The starting design is a nanobody modelled against a histidine kinase from Bacteroidota, with its three CDR loops resting on the target's helices and an adjoining loop. All structures and effects on binding here are a prediction model's informed guesses, not measurements.

Target sequence: MNKNGEIIIIEDDADDQFILEEAFEVLGYSNARRYFPDGEVALEYLHSTDKLPFLILSDINLPRLSGFELREKLNNDAELKLKCIPYLYFTTALNHKVVIDAYSTSAQGFFVKPNNFDELRDTLRVIMDYWTKCAAPNNF

Starting nanobody: DVQLQESGGGLVQAGGSLRLSCAASGSLFSMFGVGWWRQAPGKEREFVARISALGRIKLADSVKGRFTISIDSAENTLALQMNRLKPEDTAVYYCFARNFRHYWGQGTQVTVSS

Co-folded model of the target and the binder:
């Protein structure tokens, strides 16, 4: 539906943001990337923007507002909840409890940051291709 | 895990040149970035040069025009060509590679005499 919308990326490390942007450049999707260093800044943007993002890709371990806390705020916000923006975790934090907590809060995916560039590119391609083909709610 | 080993350090007179090399146990081309940092006595480690995953080169202002960074894909080695060396270039030089983790070599001493 909103297949050309922005990709919201919440990642506190500027070098990791640079790496992600290089991977998206190689993939060639037309979607603009918008990077935020923490969940509070991302939340402010989501409240103020008149654009409808394509998806949100969030780390869990973030300053001020964690990826889990941001997801919870989005779910409890009547206006933002109706936008039905896919929320995916992309993180180094992996254990059984973290995965269970992610899916218990209705995450649309939980992906571990890969250790090589080819796997990073391929993981992002899978995410993009899935949501590009997915039937998403019409609410923009 | 990636293991990194530097070579090519040594003593050189000001105005001279050195070429540092870094051998890696894993593919440097699978990394998100590879480069060089240095640490002078009593100072913090500082950035020198790097090559990104897409081959984009960044050099510290202090070495621009004097240092060149490259990867030899056939040898799986990272190189730093250092020309017009100055006494302030004296430091331990560390090879660096990263994915979402950081990997460091043990360092090689470069000493530039006046």

Numbering is sequential along each chain, not by an antibody scheme. The binder's Phe32 and Phe100 cover a largely hydrophobic patch around the target's Ile19 and Leu120. On the helix carrying Ile19, the target's Glu22 and Glu25 pair with binder Arg56, and its Asp15 and Asp16 with binder Arg98. Every replacement below is in the binder.

## Variant 1

Is it true that Ser30 to Glu, Leu54 to Ile and Phe100 to Tyr leave binding about equal? Yes, the prediction is about the same, and the starting design stays.

Ile54 touches the same target residues as leucine, and Glu30 keeps the backbone hydrogen bond to target Phe117. Tyr100 leaves the target's Phe90 and Leu120 but hydrogen-bonds to its Pro114 backbone, so gains may offset losses.

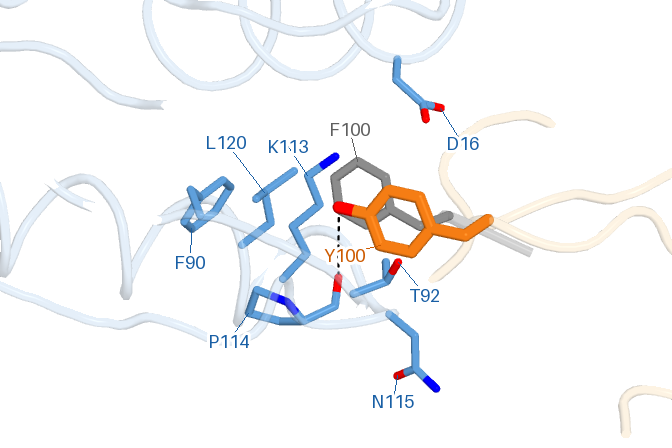
Phe100 to Tyr near target Asp16 and Pro114, with the old side chain gray, the new orange and target residues blue. In every panel, a dashed line is a polar contact in that particular model; the text follows the consensus of the predictions, so the two can differ.

## Variant 2

Ser52 to Asn, Leu54 to Ile and Arg98 to Lys: good idea or bad? Bad, as predicted binding drops sharply.

The variant cannot be placed reliably. Since Ile54 was tolerated before, suspicion falls on losing Ser52, which hydrogen-bonds to target Glu22, or Arg98, which bridges the target's aspartates.

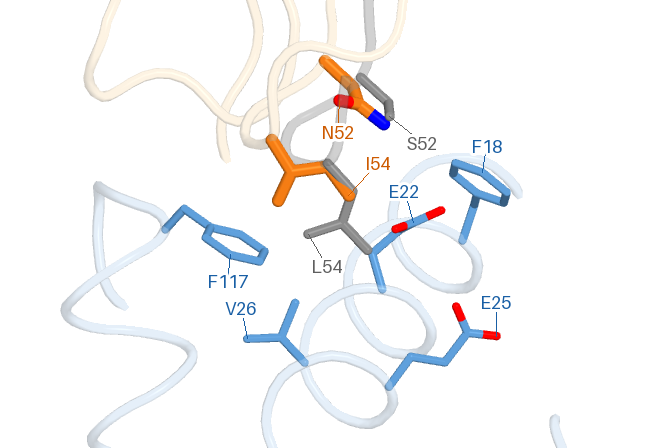
Leu54 to Ile and Ser52 to Asn near target Phe18, Glu22 and Val26.

## Variant 3

How do Ser30 to Trp, Phe32 to Ile and Leu54 to Lys affect affinity? Computed affinity falls greatly.

No dependable binding geometry emerges. One possible cause is lysine's charge arriving where leucine lay against the target's hydrophobic Val26 and Phe117.

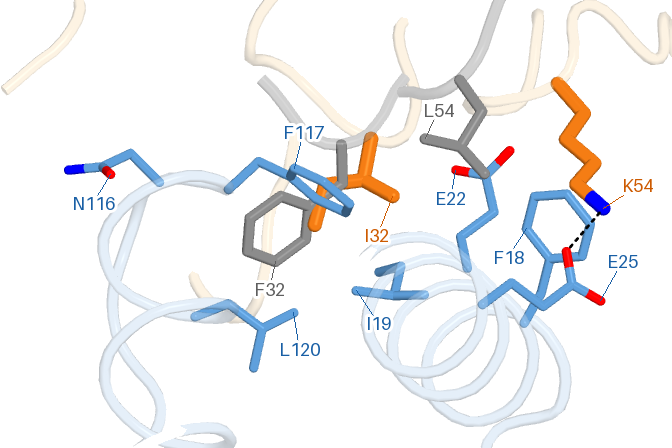
Phe32 to Ile and Leu54 to Lys near target Ile19, Glu22 and Phe117.

## Variant 4

Are Ser30 to Asn, Phe32 to Asn and Asn99 to Arg enhancing, neutral or detrimental? Together, they are predicted to be detrimental.

Binder positions 30 and 99 keep their contacts. Asn32 hydrogen-bonds to the target's Phe117 backbone but no longer packs against that residue or Leu120; a polar amide may suit this oily patch poorly.

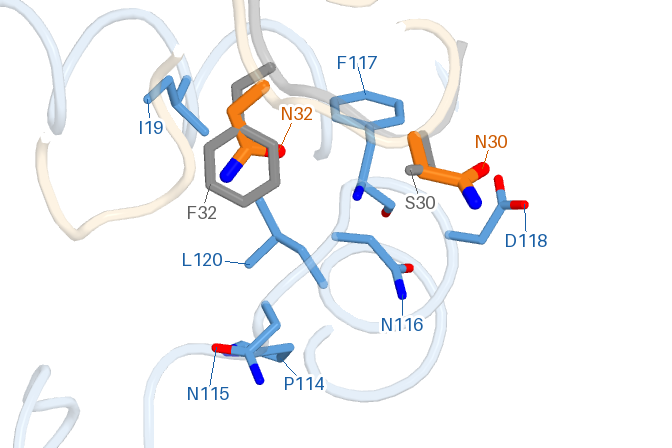
Phe32 to Asn and Ser30 to Asn near target Ile19 and Phe117.

## Variant 5

Would Ser52 to Thr with Leu54 to Glu bind better or worse than the best design so far? Far worse, the model suggests.

Its placement is uncertain. Glu54 could repel the target's Glu22 and Glu25, while threonine's extra methyl could crowd target Phe18.

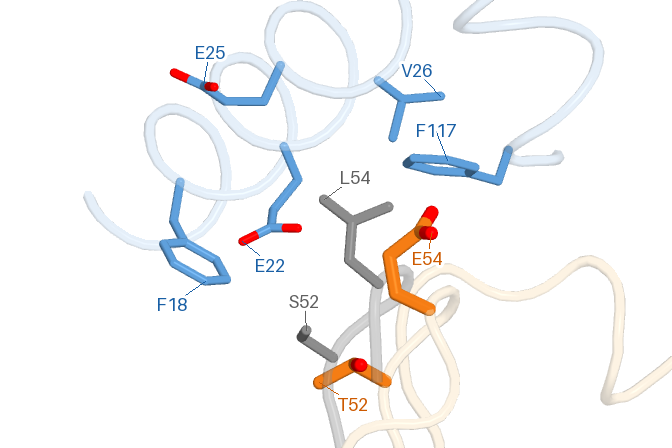
Leu54 to Glu and Ser52 to Thr near target Phe18, Glu22 and Glu25.

## Variant 6

True or false: Ser30 to Lys with Phe32 to Trp costs some binding? True, predicted binding weakens.

Lys30 preserves the backbone bond. Trp32 reaches target Lys113, but the binder's Phe100 loses target Leu120, suggesting that the larger ring disturbs its neighbour.

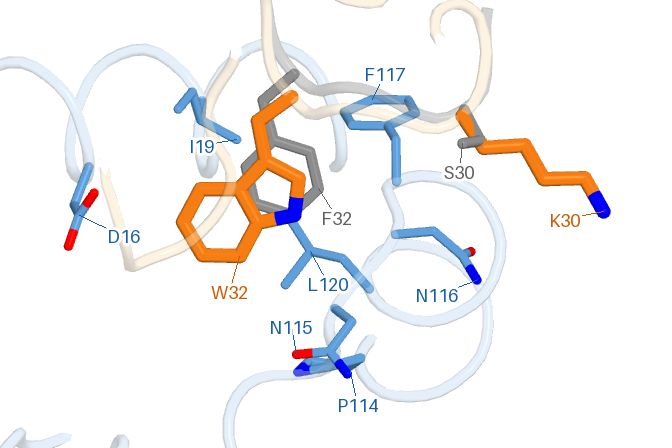
Phe32 to Trp and Ser30 to Lys near target Ile19, Phe117 and Leu120.

## Variant 7

Does binding stay about equal with Ser52 to Glu, Leu54 to Met and Arg56 to Tyr? No, it is computed to be much weaker.

There is no trustworthy complex to inspect. Tyrosine cannot replace arginine's salt bridges to target Glu22 and Glu25, and Glu52 probably adds repulsion there.

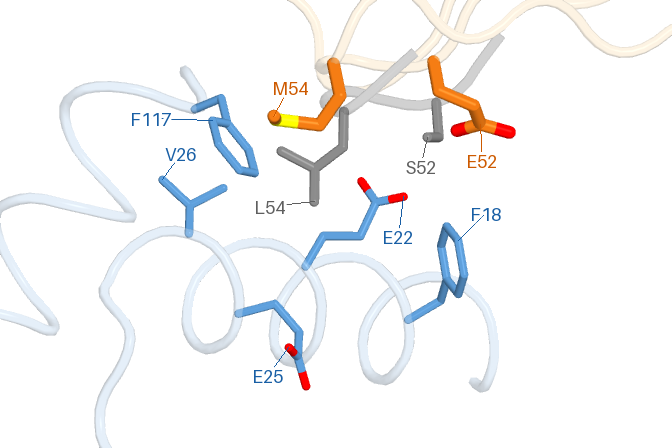
Leu54 to Met and Ser52 to Glu near target Glu22 and Glu25.

## Variant 8

Is Arg50 to Asn with Phe100 to Pro a good idea? No, expected binding drops steeply.

The model settles on no clear arrangement. Proline lacks the aromatic ring that spanned the target's Phe90, Pro114 and Leu120, and Asn50 may fall short of target Phe18.

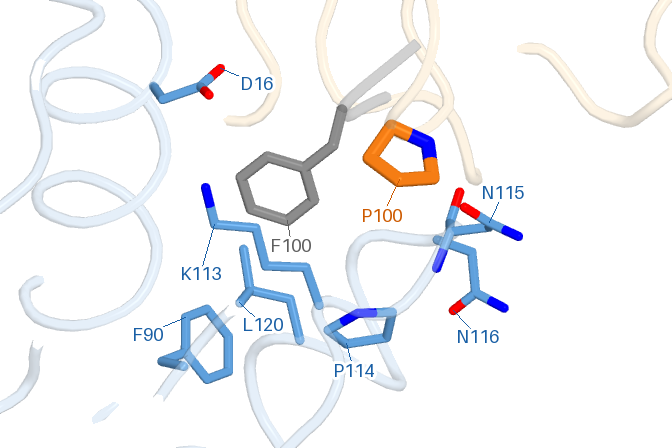
Phe100 to Pro, laid onto the earlier design's pose, near target Phe90, Pro114 and Leu120.

## Variant 9

What do Arg50 to Met and Ala53 to Val do to affinity? Predicted affinity decreases.

Met50 gives up target Phe18, Val53 loses the backbone hydrogen bond to target Glu22, and binder Leu54 leaves target Phe117. Either replacement could be loosening CDR2.

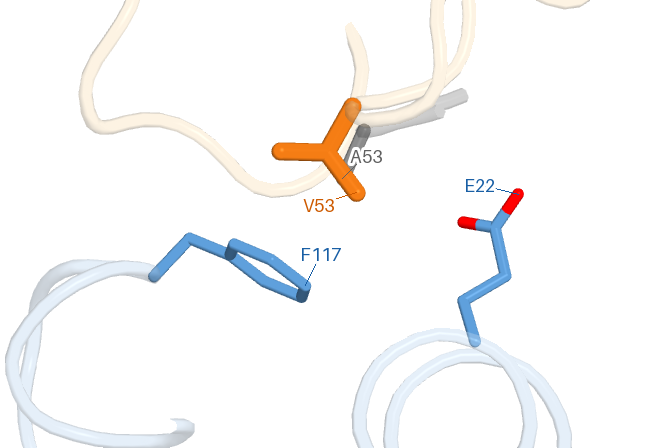
Ala53 to Val near target Glu22 and Phe117.

## Variant 10

Would you class Ala53 to Lys with Asn99 to Thr as enhancing, neutral or detrimental? Enhancing, by prediction, and this becomes the best design so far.

Lys53 keeps alanine's contacts, while binder Leu54 gains a backbone hydrogen bond to target Glu22. Thr99 still touches target Asn115, without the bond to its backbone. A better-seated, more positive CDR2 may suit this acidic surface, though neither replacement is tested alone.

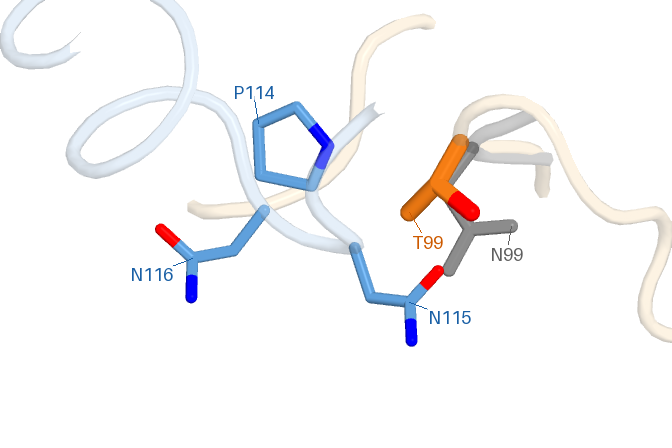
Asn99 to Thr near target Pro114, Asn115 and Asn116.

## Variant 11

Would a variant adding Ser30 to Thr and Gly33 to Ile bind the target more or less tightly than the best design so far? It is predicted to bind more tightly, and both replacements are carried forward.

Glycine made no lasting contact, whereas Ile33 reaches the target's Asp15 and Ile19. Filling that space plausibly outweighs Thr30's loss of the backbone bond to target Phe117.

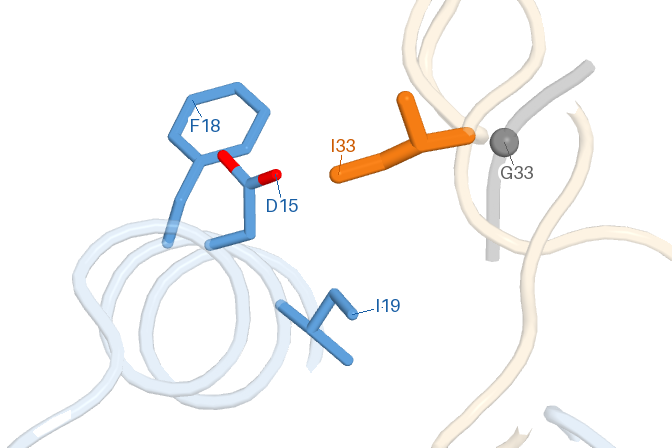
Gly33 to Ile near target Asp15, Phe18 and Ile19.

## Variant 12

Is it true that returning Ile33 to Gly and Thr99 to Asn costs binding? Yes, the predicted loss is large.

Asn99 bonds to the target's Asn115 backbone again, but Gly33 cannot reach target Asp15 or Ile19. This supports a role for isoleucine's packing, without isolating it.

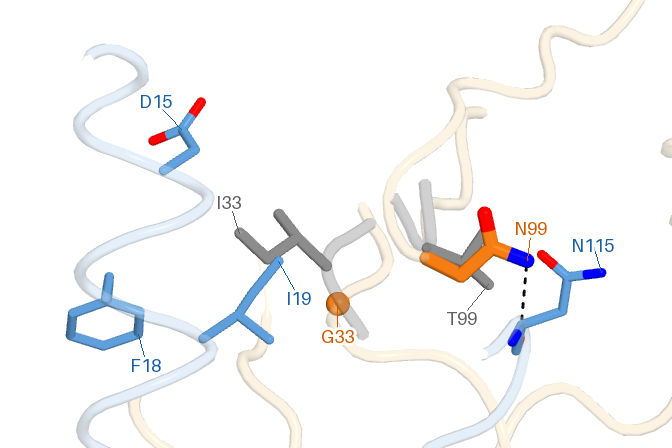
Thr99 to Asn and Ile33 to Gly near target Ile19 and Asn115.

## Variant 13

Does Ile33 to Ser with Arg56 to Lys roughly match the best design so far? No, modelled binding is far weaker.

Small, polar Ser33 loses isoleucine's packing. Lys56 pairs with target Glu25 but not Glu22, perhaps because it lacks arginine's broad, forked tip.

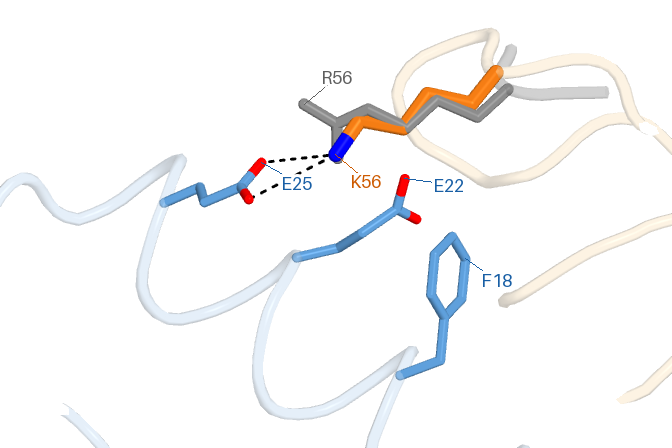
Arg56 to Lys near target Phe18, Glu22 and Glu25.

## Variant 14

How about Arg98 to Lys, Phe100 to Leu and His102 to Gln: good or bad for binding? Bad, with a large predicted drop.

Lys98 loses the salt bridge to target Asp15, and Leu100 leaves the target's Ile19, Pro114 and Leu120. Binder position 102 only grazes target Asp13 either way, so the other replacements seem likelier causes.

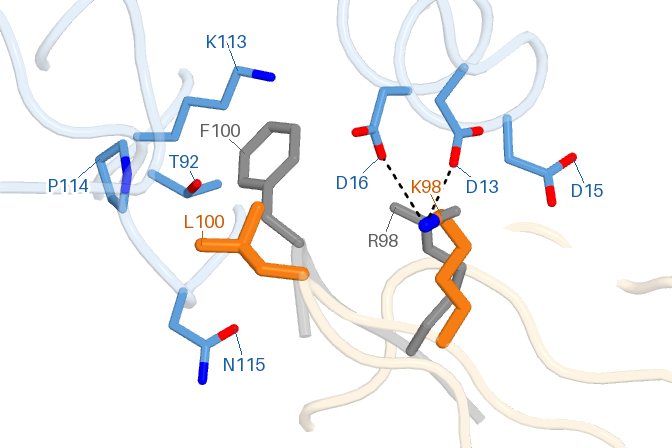
Phe100 to Leu and Arg98 to Lys near target Asp15, Asp16 and Pro114.

## Variant 15

How does affinity respond to Arg50 to Leu and Ser52 to Arg? It is computed to fall sharply.

Arg52 gains a salt bridge to target Glu22, but Leu50 loses target Phe18 and binder Ile33 loses target Asp15 and Ile19. The bulky arginine may gain its charge pair at the expense of overall fit.

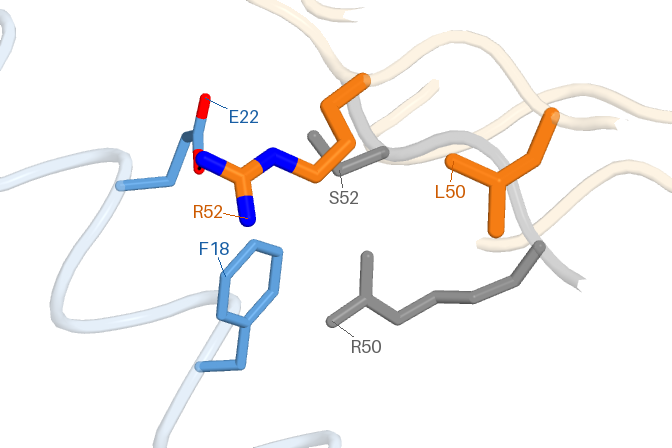
Ser52 to Arg and Arg50 to Leu near target Phe18 and Glu22.

## Variant 16

Is Ile33 to Leu with Ser52 to Val helpful, neutral or harmful? Strongly harmful to predicted binding.

Without a reliable pose, contacts cannot explain this. Valine does lack serine's hydroxyl for bonding to target Glu22, and leucine's different branching may also matter.

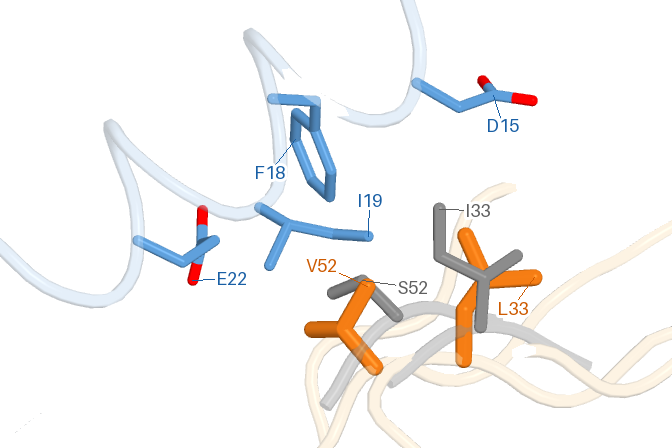
Ile33 to Leu and Ser52 to Val near target Phe18, Ile19 and Glu22.

## Variant 17

Would a variant with Phe29 to Ser, Phe32 to Ala and Lys58 to Ala bind better or worse? Better, according to the prediction, and all three are kept.

Binder positions 29 and 58 make no lasting target contact before or after. Ala32 still touches the target's Ile19 and Phe117, while binder Thr30 regains its backbone bond and binder Lys53 pairs with target Asp118. With Ile33 alongside, a smaller residue 32 may let the loops settle, though the credit cannot be divided.

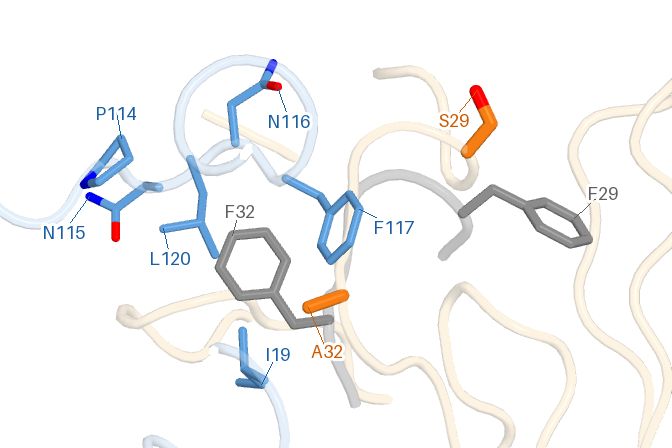
Phe32 to Ala and Phe29 to Ser near target Ile19 and Phe117.

## What the predictions favor

Variant 17 is the best overall, predicted to bind far better than the start. It carries Ser29, Thr30, Ala32, Ile33, Lys53, Ala58 and Thr99.

Final nanobody: DVQLQESGGGLVQAGGSLRLSCAASGSLSTMAIVGWWRQAPGKEREFVARISKLGRIALADSVKGRFTISIDSAENTLALQMNRLKPEDTAVYYCFARTFRHYWGQGTQVTVSS

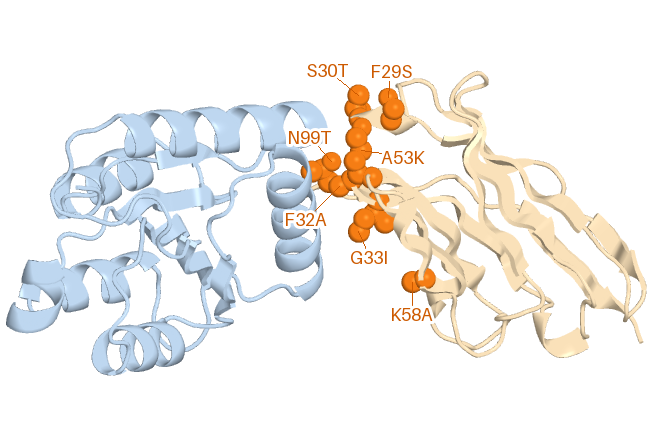
The final complex, with the target pale blue, the binder pale orange and side chains that differ from the start as orange spheres.

Because replacements always come in groups, preferences at single positions are inferences. The predictions favor positive charges facing the target's acids: binder Arg56 for Glu22 and Glu25, Arg98 for Asp15 and Asp16, and Lys53 for Asp118.

They also favor well-fitted packing: Ile33 against target Phe18 and Ile19 with a small Ala32 beside it, Arg50 against target Phe18, leucine or isoleucine at 54 against target Val26, and an aromatic ring at 100 by target Lys113. Small polar residues complete the fit, with Ser52 at target Glu22, and Thr30 and Thr99 along the target's Asn115 to Phe117 stretch.

The changes to avoid are those seen only in variants predicted to bind worse: anything larger than serine at 52, charge at 54, lysine for arginine at 56 or 98, and the loss of Ile33, Arg50 or the aromatic ring at 100.